The starting design is a 66-residue minibinder made of a short strand and two helices, modelled against a DUF427 domain-containing protein from Burkholderiaceae. Every structure and binding effect described here comes from computation, and none has been measured.

The starting design: EEKVISNRGLSEREKILRRLRRYADGFEGILDPEGSEGMSDEKIIKNADYFLKKMKELYEELKALQ

The target: MRAVAFSFPAPGLTPPEGETMSDAADPRLEIVPNRHRVRVIHRGITYADSHGALTVREAGLPDIHYLPRGDVNMRRLVKSGVTSACPFRGQAVHFDLQTEDGVIENAAWSYEEPKEAAAVLAHYVAFDVARVDSLVETS

Here is the predicted structure of the unmutated complex.
């Protein structure tokens, strides 16, 4: 599977502060297909296992891998009622992860109605890698 | 050919700092009018309160590591 760069920024579409520009969003966000098998594992249990992940790259931030819901154990994700917001991606709903050892608060999120710049993320789920044991990419 | 992003290689300090940054980003984002477009003031405040509470908890954990 070939990676397709979903670059929102092109040279010249991210003007310096103070320049007039169309309503285009700040293009420092790039979304690309992940070519690897991506698994999310906690305490030996696999909570996601996908060949269809999307990787979001944002300048100055670690990459975040988004997994299609069909490849995620959604029965272990419980909506928390927490919403976060990003001017470029839109609004994300957050989930707690129910594990055998208890609940991991705010372990995952999903954009249900992302803004146009991030439309491809609709119904994908990202995990907070600081809250689970590992995210594993294999060729 | 395996790449692993593992929480187990991070110090307790680094884990706390990463979570603190994420909640701080959440706080900033929910208060950004463009990001929170269409949300009621009540929902904005409820979510902002949540993020601020989590930041305070994590900051106290960070201080306790010394």
């Amino acid at each position: 599977m070939r990676a397709v760069a979903f670059s929102f920024p092109a040279p010249g579409l991210t003007p310096p502060e103070g320049e007039t520009m169309s309503d285009a969003a700040d293009p420092r966000l790039e979304i690309v297909p992940n070519r690897h098998r991506v698994r999310v594992i906690h305490r030996g249990i696999t909570y996601a296992d996908s060949h269809g992940a999307l990787t979001v790259r944002e300048a100055g931030l670690p990459d975040i891998h988004y997994l299609p819901r069909g490849d995620v154990n959604m029965r272990r994700l419980v909506k928390s009622g927490v919403t976060s917001a990003c001017p470029f991606r839109g609004q994300a709903v957050h989930f707690d992860l129910q594990t055998e050892d208890g609940v991991i608060e705010n372990a995952a999120w999903s954009y249900e109605e992302p803004k146009e710049a991030a439309a491809v993320l609709a119904h994908y789920v990202a995990f907070d890698v600081a809250r689970v044991d590992s995210l594993v990419e294999t060729s | 050919e395996e790449k692993v992003i593992s929480n187990r290689g991070l110090s307790e300090r680094e884990k706390i700092l990463r979570r603190l940054r994420r909640y701080a980003d959440g706080f900033e984002g929910i208060l950004d009018p463009e990001g929170s477009e269409g949300m009621s003031d009540e929902k904005i405040i409820k979510n902002a309160d949540y993020f601020l509470k989590k930041m305070k908890e994590l900051y106290e954990e960070l201080k306790a590591l010394q």

The binder's strand pairs with the target's C-terminal strand through backbone hydrogen bonds. From the first helix, binder R22 rests on target W109 and forms a salt bridge with target D128, while binder Y23 hydrogen bonds to target N106. The loop between the helices reaches target P87, Q91 and K115. The second helix covers target V82, T83 and S84, and its Y50 and K54 both engage target E105.

Each round mutates the parent sequence, meaning the best design so far, and a variant replaces it only by ranking higher.

Round 1 tries G29S, and the design ranks far lower. Binder G29 sits in the first helix, just grazing target A85, and with serine there the binder can no longer be placed with confidence. Glycine has no side chain, so a plausible reading is that the helix passes too close to the target here to fit even a small one. G29 stays.

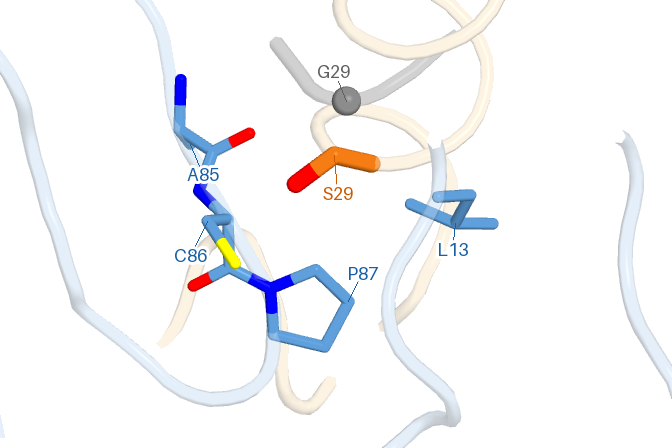
G29S near target A85, C86 and P87, with the old side chain in gray, the new one in orange and the target's residues in blue. Here and below, any dashes link polar atoms that lie close in one sampled model; only those that persist from model to model count as bonds in the text.

Round 2 makes I30L, which is predicted to bind more tightly. Isoleucine at this first-helix position only brushes target T83 and A85, whereas leucine settles against S84 and A85. The two are the same size, but leucine branches farther from the backbone and generally suits helices better, and either property could help.

The pose also shifts. Binder K3 moves its backbone pairing from target E137 to S139, displacing binder E1, and binder E2 leaves target V136 for a salt bridge with R37 and a hydrogen bond to T138. Some of the gain may therefore arise along the strand. I30L enters the parent sequence.

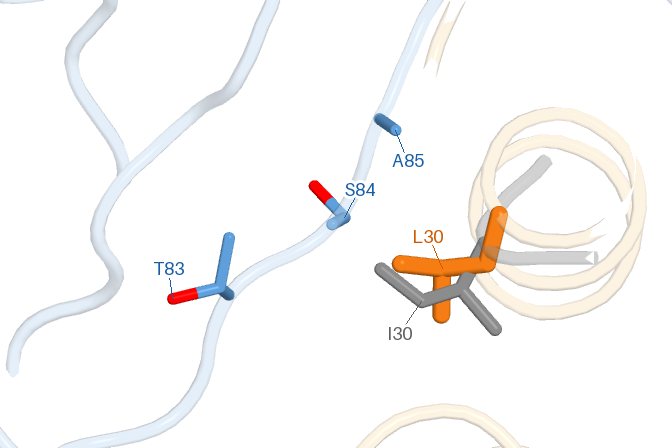
I30L beside target T83, S84 and A85.

In round 3, K54N is far inferior by the score. Binder K54, on the second helix, forms a salt bridge with target E105, and the variant has no reliable pose. Asparagine is shorter and uncharged, so it probably lacks both the reach and the attraction needed to hold that glutamate. The lysine is kept.

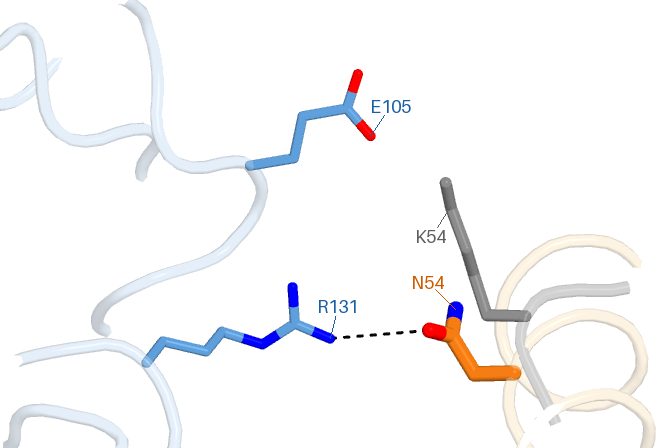
K54N with target E105 and R131.

Round 4 introduces D25S/S36N, and the modelled interface improves. The contacts do not show why: binder position 25, in the first helix, skims target A85 before and after, and loop position 36 remains in faint contact with target A85 and Q91. Removing a negative charge near the interface might help, but this round cannot separate the two mutations. Both are carried forward.

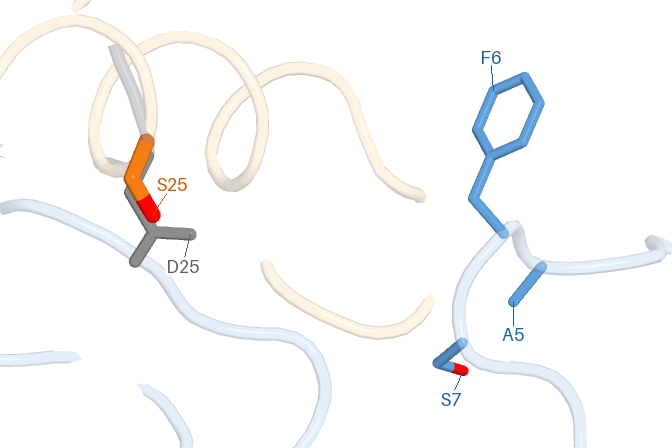
D25S with target A5, F6 and S7.

With N47I in round 5, the design is predicted to bind much more weakly. Binder N47, in the second helix, lies against target T83 and hydrogen bonds to its backbone. With isoleucine, no dependable binding arrangement emerges. A hydrocarbon side chain cannot make that bond, and may leave a polar backbone group covered but without a partner. The parent sequence keeps N47.

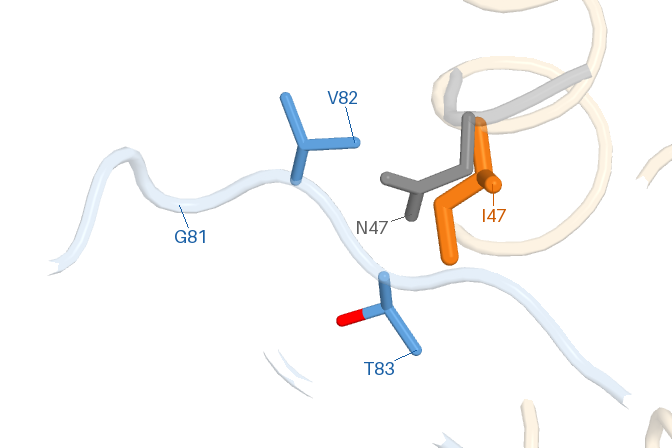
N47I laid onto the earlier design's pose, next to target G81, V82 and T83.

Round 6 tests G26F, and the variant ranks higher. Glycine at this first-helix position scarcely reaches target S84 and A85. The phenylalanine ring lies against target S84, H94 and W109, apparently filling vacant space with a flat, nonpolar group that suits aromatic neighbours.

One helical turn away, binder R22 trades its salt bridge with target D128 for one with E58, and gains contact with L61 and a hydrogen bond to the backbone of P62. G26F joins the parent sequence. Set beside round 1, it shows that two nearby glycines on one helix can have very different room to grow.

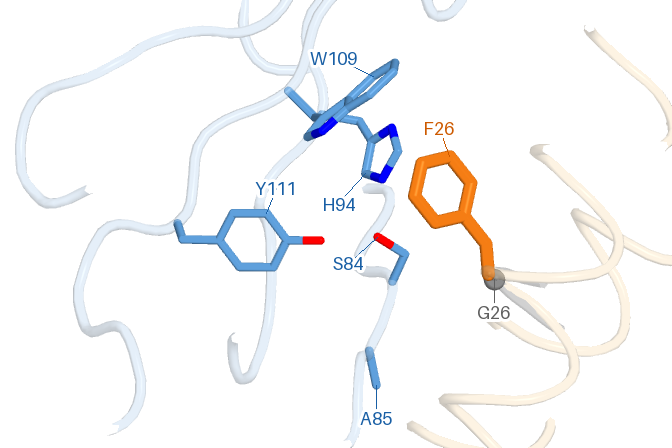
G26F among target S84, A85, H94, W109 and Y111.

Round 7 applies the reversion N36S, and the ranking is essentially unchanged. Either residue in this binder loop makes only glancing contact with target A85 and Q91. This suggests that D25S was the useful half of round 4, although the comparison now takes place with F26 present. N36 remains in the parent sequence.

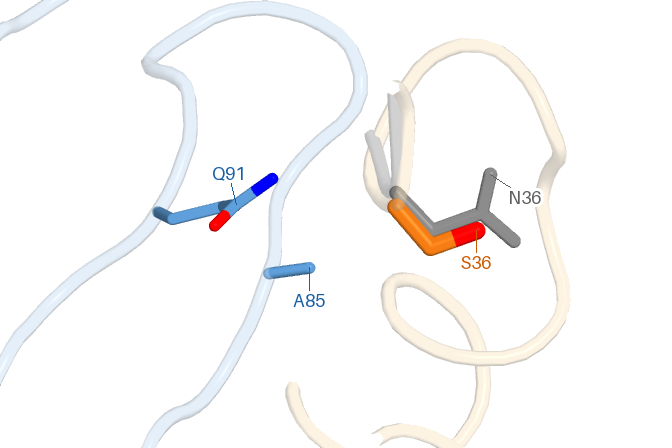
N36S near target A85 and Q91.

Round 8 brings L10F, with about the same predicted binding. Binder L10, in the loop leading into the first helix, lightly touches target V129 and A130. Phenylalanine grazes only V129, while binder S6 picks up a contact with target E137. A larger hydrophobic group seems to add little when it finds no surface to settle on, and L10 is retained.

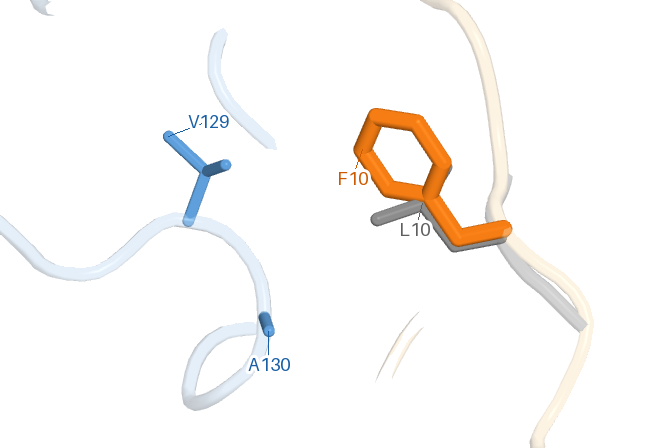
L10F beside target V129 and A130.

In round 9, S25D/F26A makes the modelled interface deteriorate. Alanine gives up the ring's contacts with target H94 and W109 and only brushes S84 and A85. Binder R22 also loses its salt bridge with target E58 and its contact with L61. The missing ring is a likely cause, but the aspartate also puts a negative charge where serine had been close to the acidic E58. Either mutation could contribute, and neither is kept.

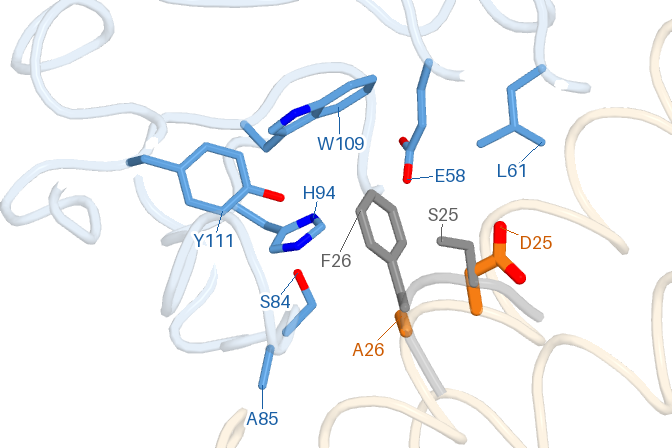
S25D/F26A with target E58, L61, S84, H94 and W109.

Round 10 combines R22W/G29D, and the result ranks far lower. In the parent sequence, binder R22 lays its side chain along target L61, I64 and W109, pairs with E58 and hydrogen bonds to the backbone of P62. Binder G29 lies just against target A85, C86 and P87.

The variant yields no trustworthy pose. Tryptophan cannot replace the salt bridge, and aspartate adds bulk and charge where even serine fared badly. Since the change at position 29 might be enough alone, the round says little about tryptophan itself. Both mutations are dropped.

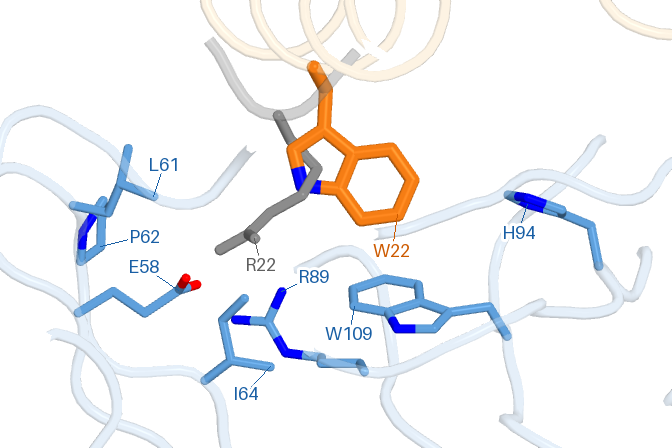
R22W surrounded by target E58, L61, P62, I64 and W109.

Round 11 pairs R22Q/F26K, which is inferior by the score. Glutamine makes only slight contact with target I64, W109 and D128, without the arginine's bonds to E58 and P62. Lysine still lies against target S84, H94 and W109, but it brings a charge to a site that had held a nonpolar ring. Touching the same residues need not be equally favorable, though the loss cannot be assigned to either mutation alone. R22 and F26 stay.

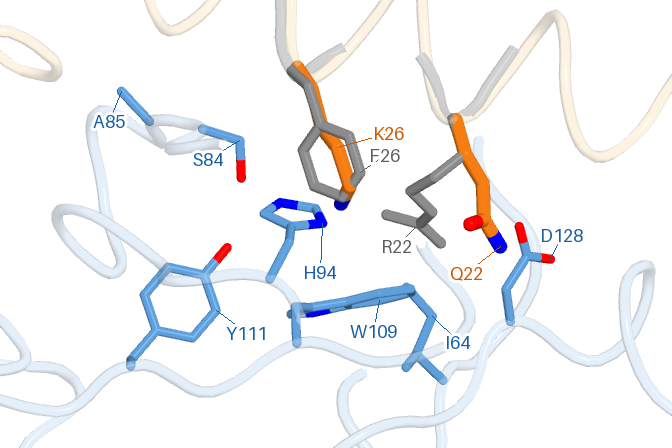
R22Q/F26K with target I64, S84, H94, W109 and D128.

Round 12 tries R21K, and the variant ranks about level with the parent sequence. Binder R21, in the first helix, hydrogen bonds to the backbone of target G60 and leans on L61, while lysine merely skims L61. Those contacts appear dispensable, at least with the positive charge preserved, so a hydrogen bond in a model does not always mark an important position. The mutation is not adopted.

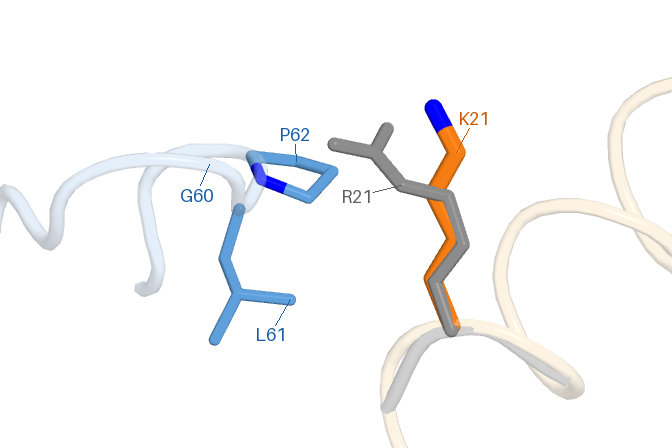
R21K next to target G60, L61 and P62.

In round 13, F26Y is predicted to bind far more weakly. Tyrosine keeps contact with target S84 and H94 but no longer rests on W109, and the pose shifts. Binder E2 loses its salt bridges with target R37 and R39 and its hydrogen bond to T138, while binder K3 pairs with target E137, as it did at the start.

The only chemical difference is a hydroxyl group. The site may have no room or hydrogen-bonding partner for it, forcing the binder to sit differently. Phenylalanine is retained.

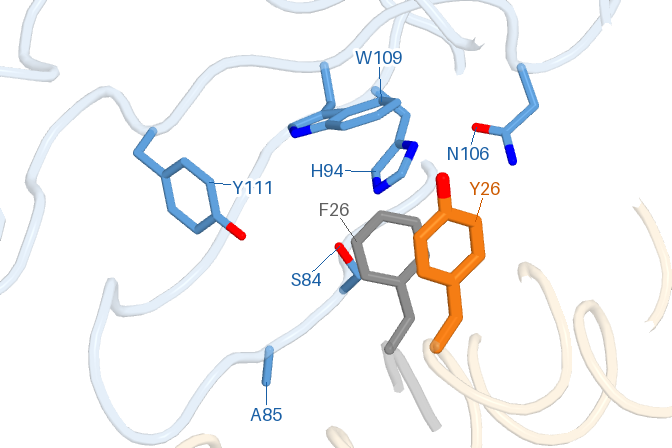
F26Y among target S84, H94, N106, W109 and Y111.

Round 14 makes I5L, and the modelled interface holds about steady. Both residues in the binder's strand lie against target H36, E137, T138 and S139 and keep the backbone hydrogen bond with E137. Elsewhere, binder R8 gains a backbone bond with target L135, while binder N7 and R22 lose some packing. Strand pairing relies on the main chain, which may explain why a similar side chain is tolerated. I5 stays.

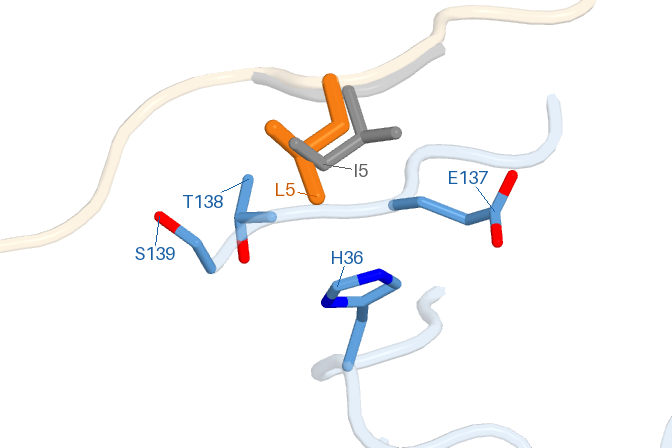
I5L alongside target H36, E137, T138 and S139.

Round 15 tests E34D, which is roughly equal by the score. This binder loop residue rests on target P87 and hydrogen bonds through its own backbone to target K115. Aspartate preserves both contacts and the charge, so the extra length of glutamate seems unimportant. The parent sequence is unchanged.

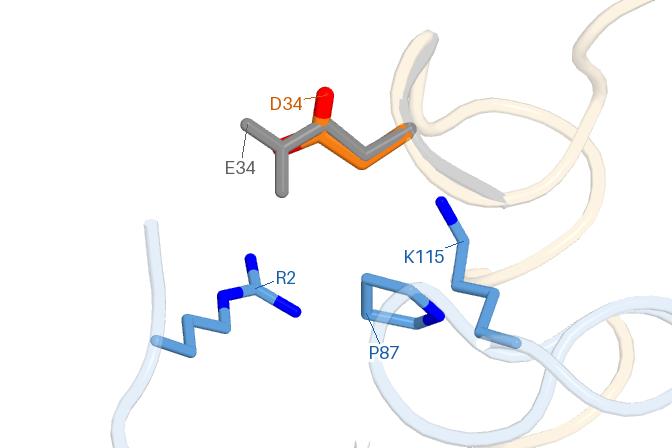
E34D with target R2, P87 and K115.

Round 16 introduces K3Q, and predicted binding hardly moves. The binder's strand keeps its backbone pairing with target S139, and the variant adds a further hydrogen bond to that residue without a clear benefit. As at position 5, the main chain appears to do the essential work. K3 is kept.

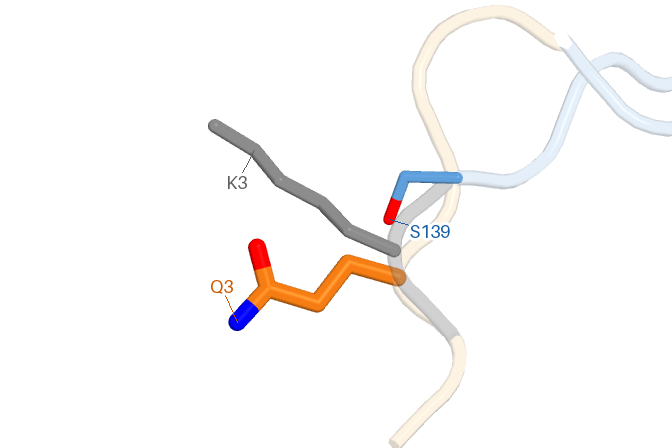
K3Q beside target S139.

The best design overall is the parent sequence established in round 6, carrying D25S/G26F/I30L/S36N. It ranks far higher than the starting design, and its interface is predicted with confidence.

Its sequence: EEKVISNRGLSEREKILRRLRRYASFFEGLLDPEGNEGMSDEKIIKNADYFLKKMKELYEELKALQ

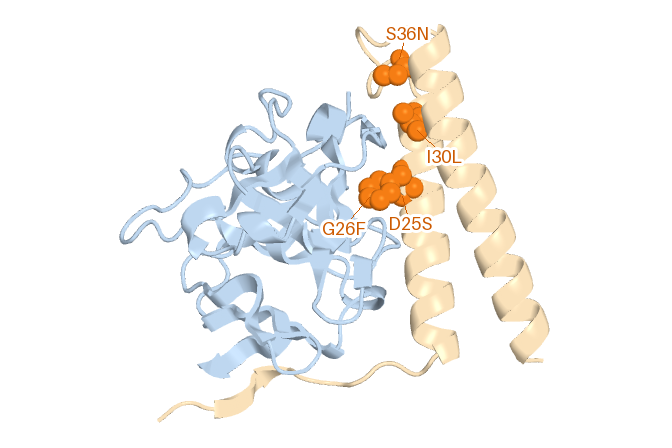
The whole final complex, with the target in pale blue, the binder in pale orange and the side chains of D25S/G26F/I30L/S36N as orange spheres.

Against this target, the predictions favor a first helix with well-fitted nonpolar side chains: phenylalanine at binder position 26 against target S84, H94 and W109, and leucine at 30 against target S84 and A85. Arginine at 22 appears suited to target E58 and the hydrophobic surface beside it, and serine looks preferable to aspartate at 25, though neither position was changed alone.

On the second helix, they favor specific polar partners, with asparagine at 47 for the backbone of target T83 and lysine at 54 for target E105. The best model also pairs the binder's strand with target E137 through S139 and places binder E2 by target R37 and R39. Binder positions 3, 5, 10, 21, 34 and 36 tolerate the substitutions tried.

What the predictions argue against is adding a side chain at binder G29, putting a hydroxyl on the ring at 26, or giving up the polar contacts at 47 and 54. On the weaker evidence of paired mutations, they also disfavor a small or charged residue at 26 and the loss of arginine at 22.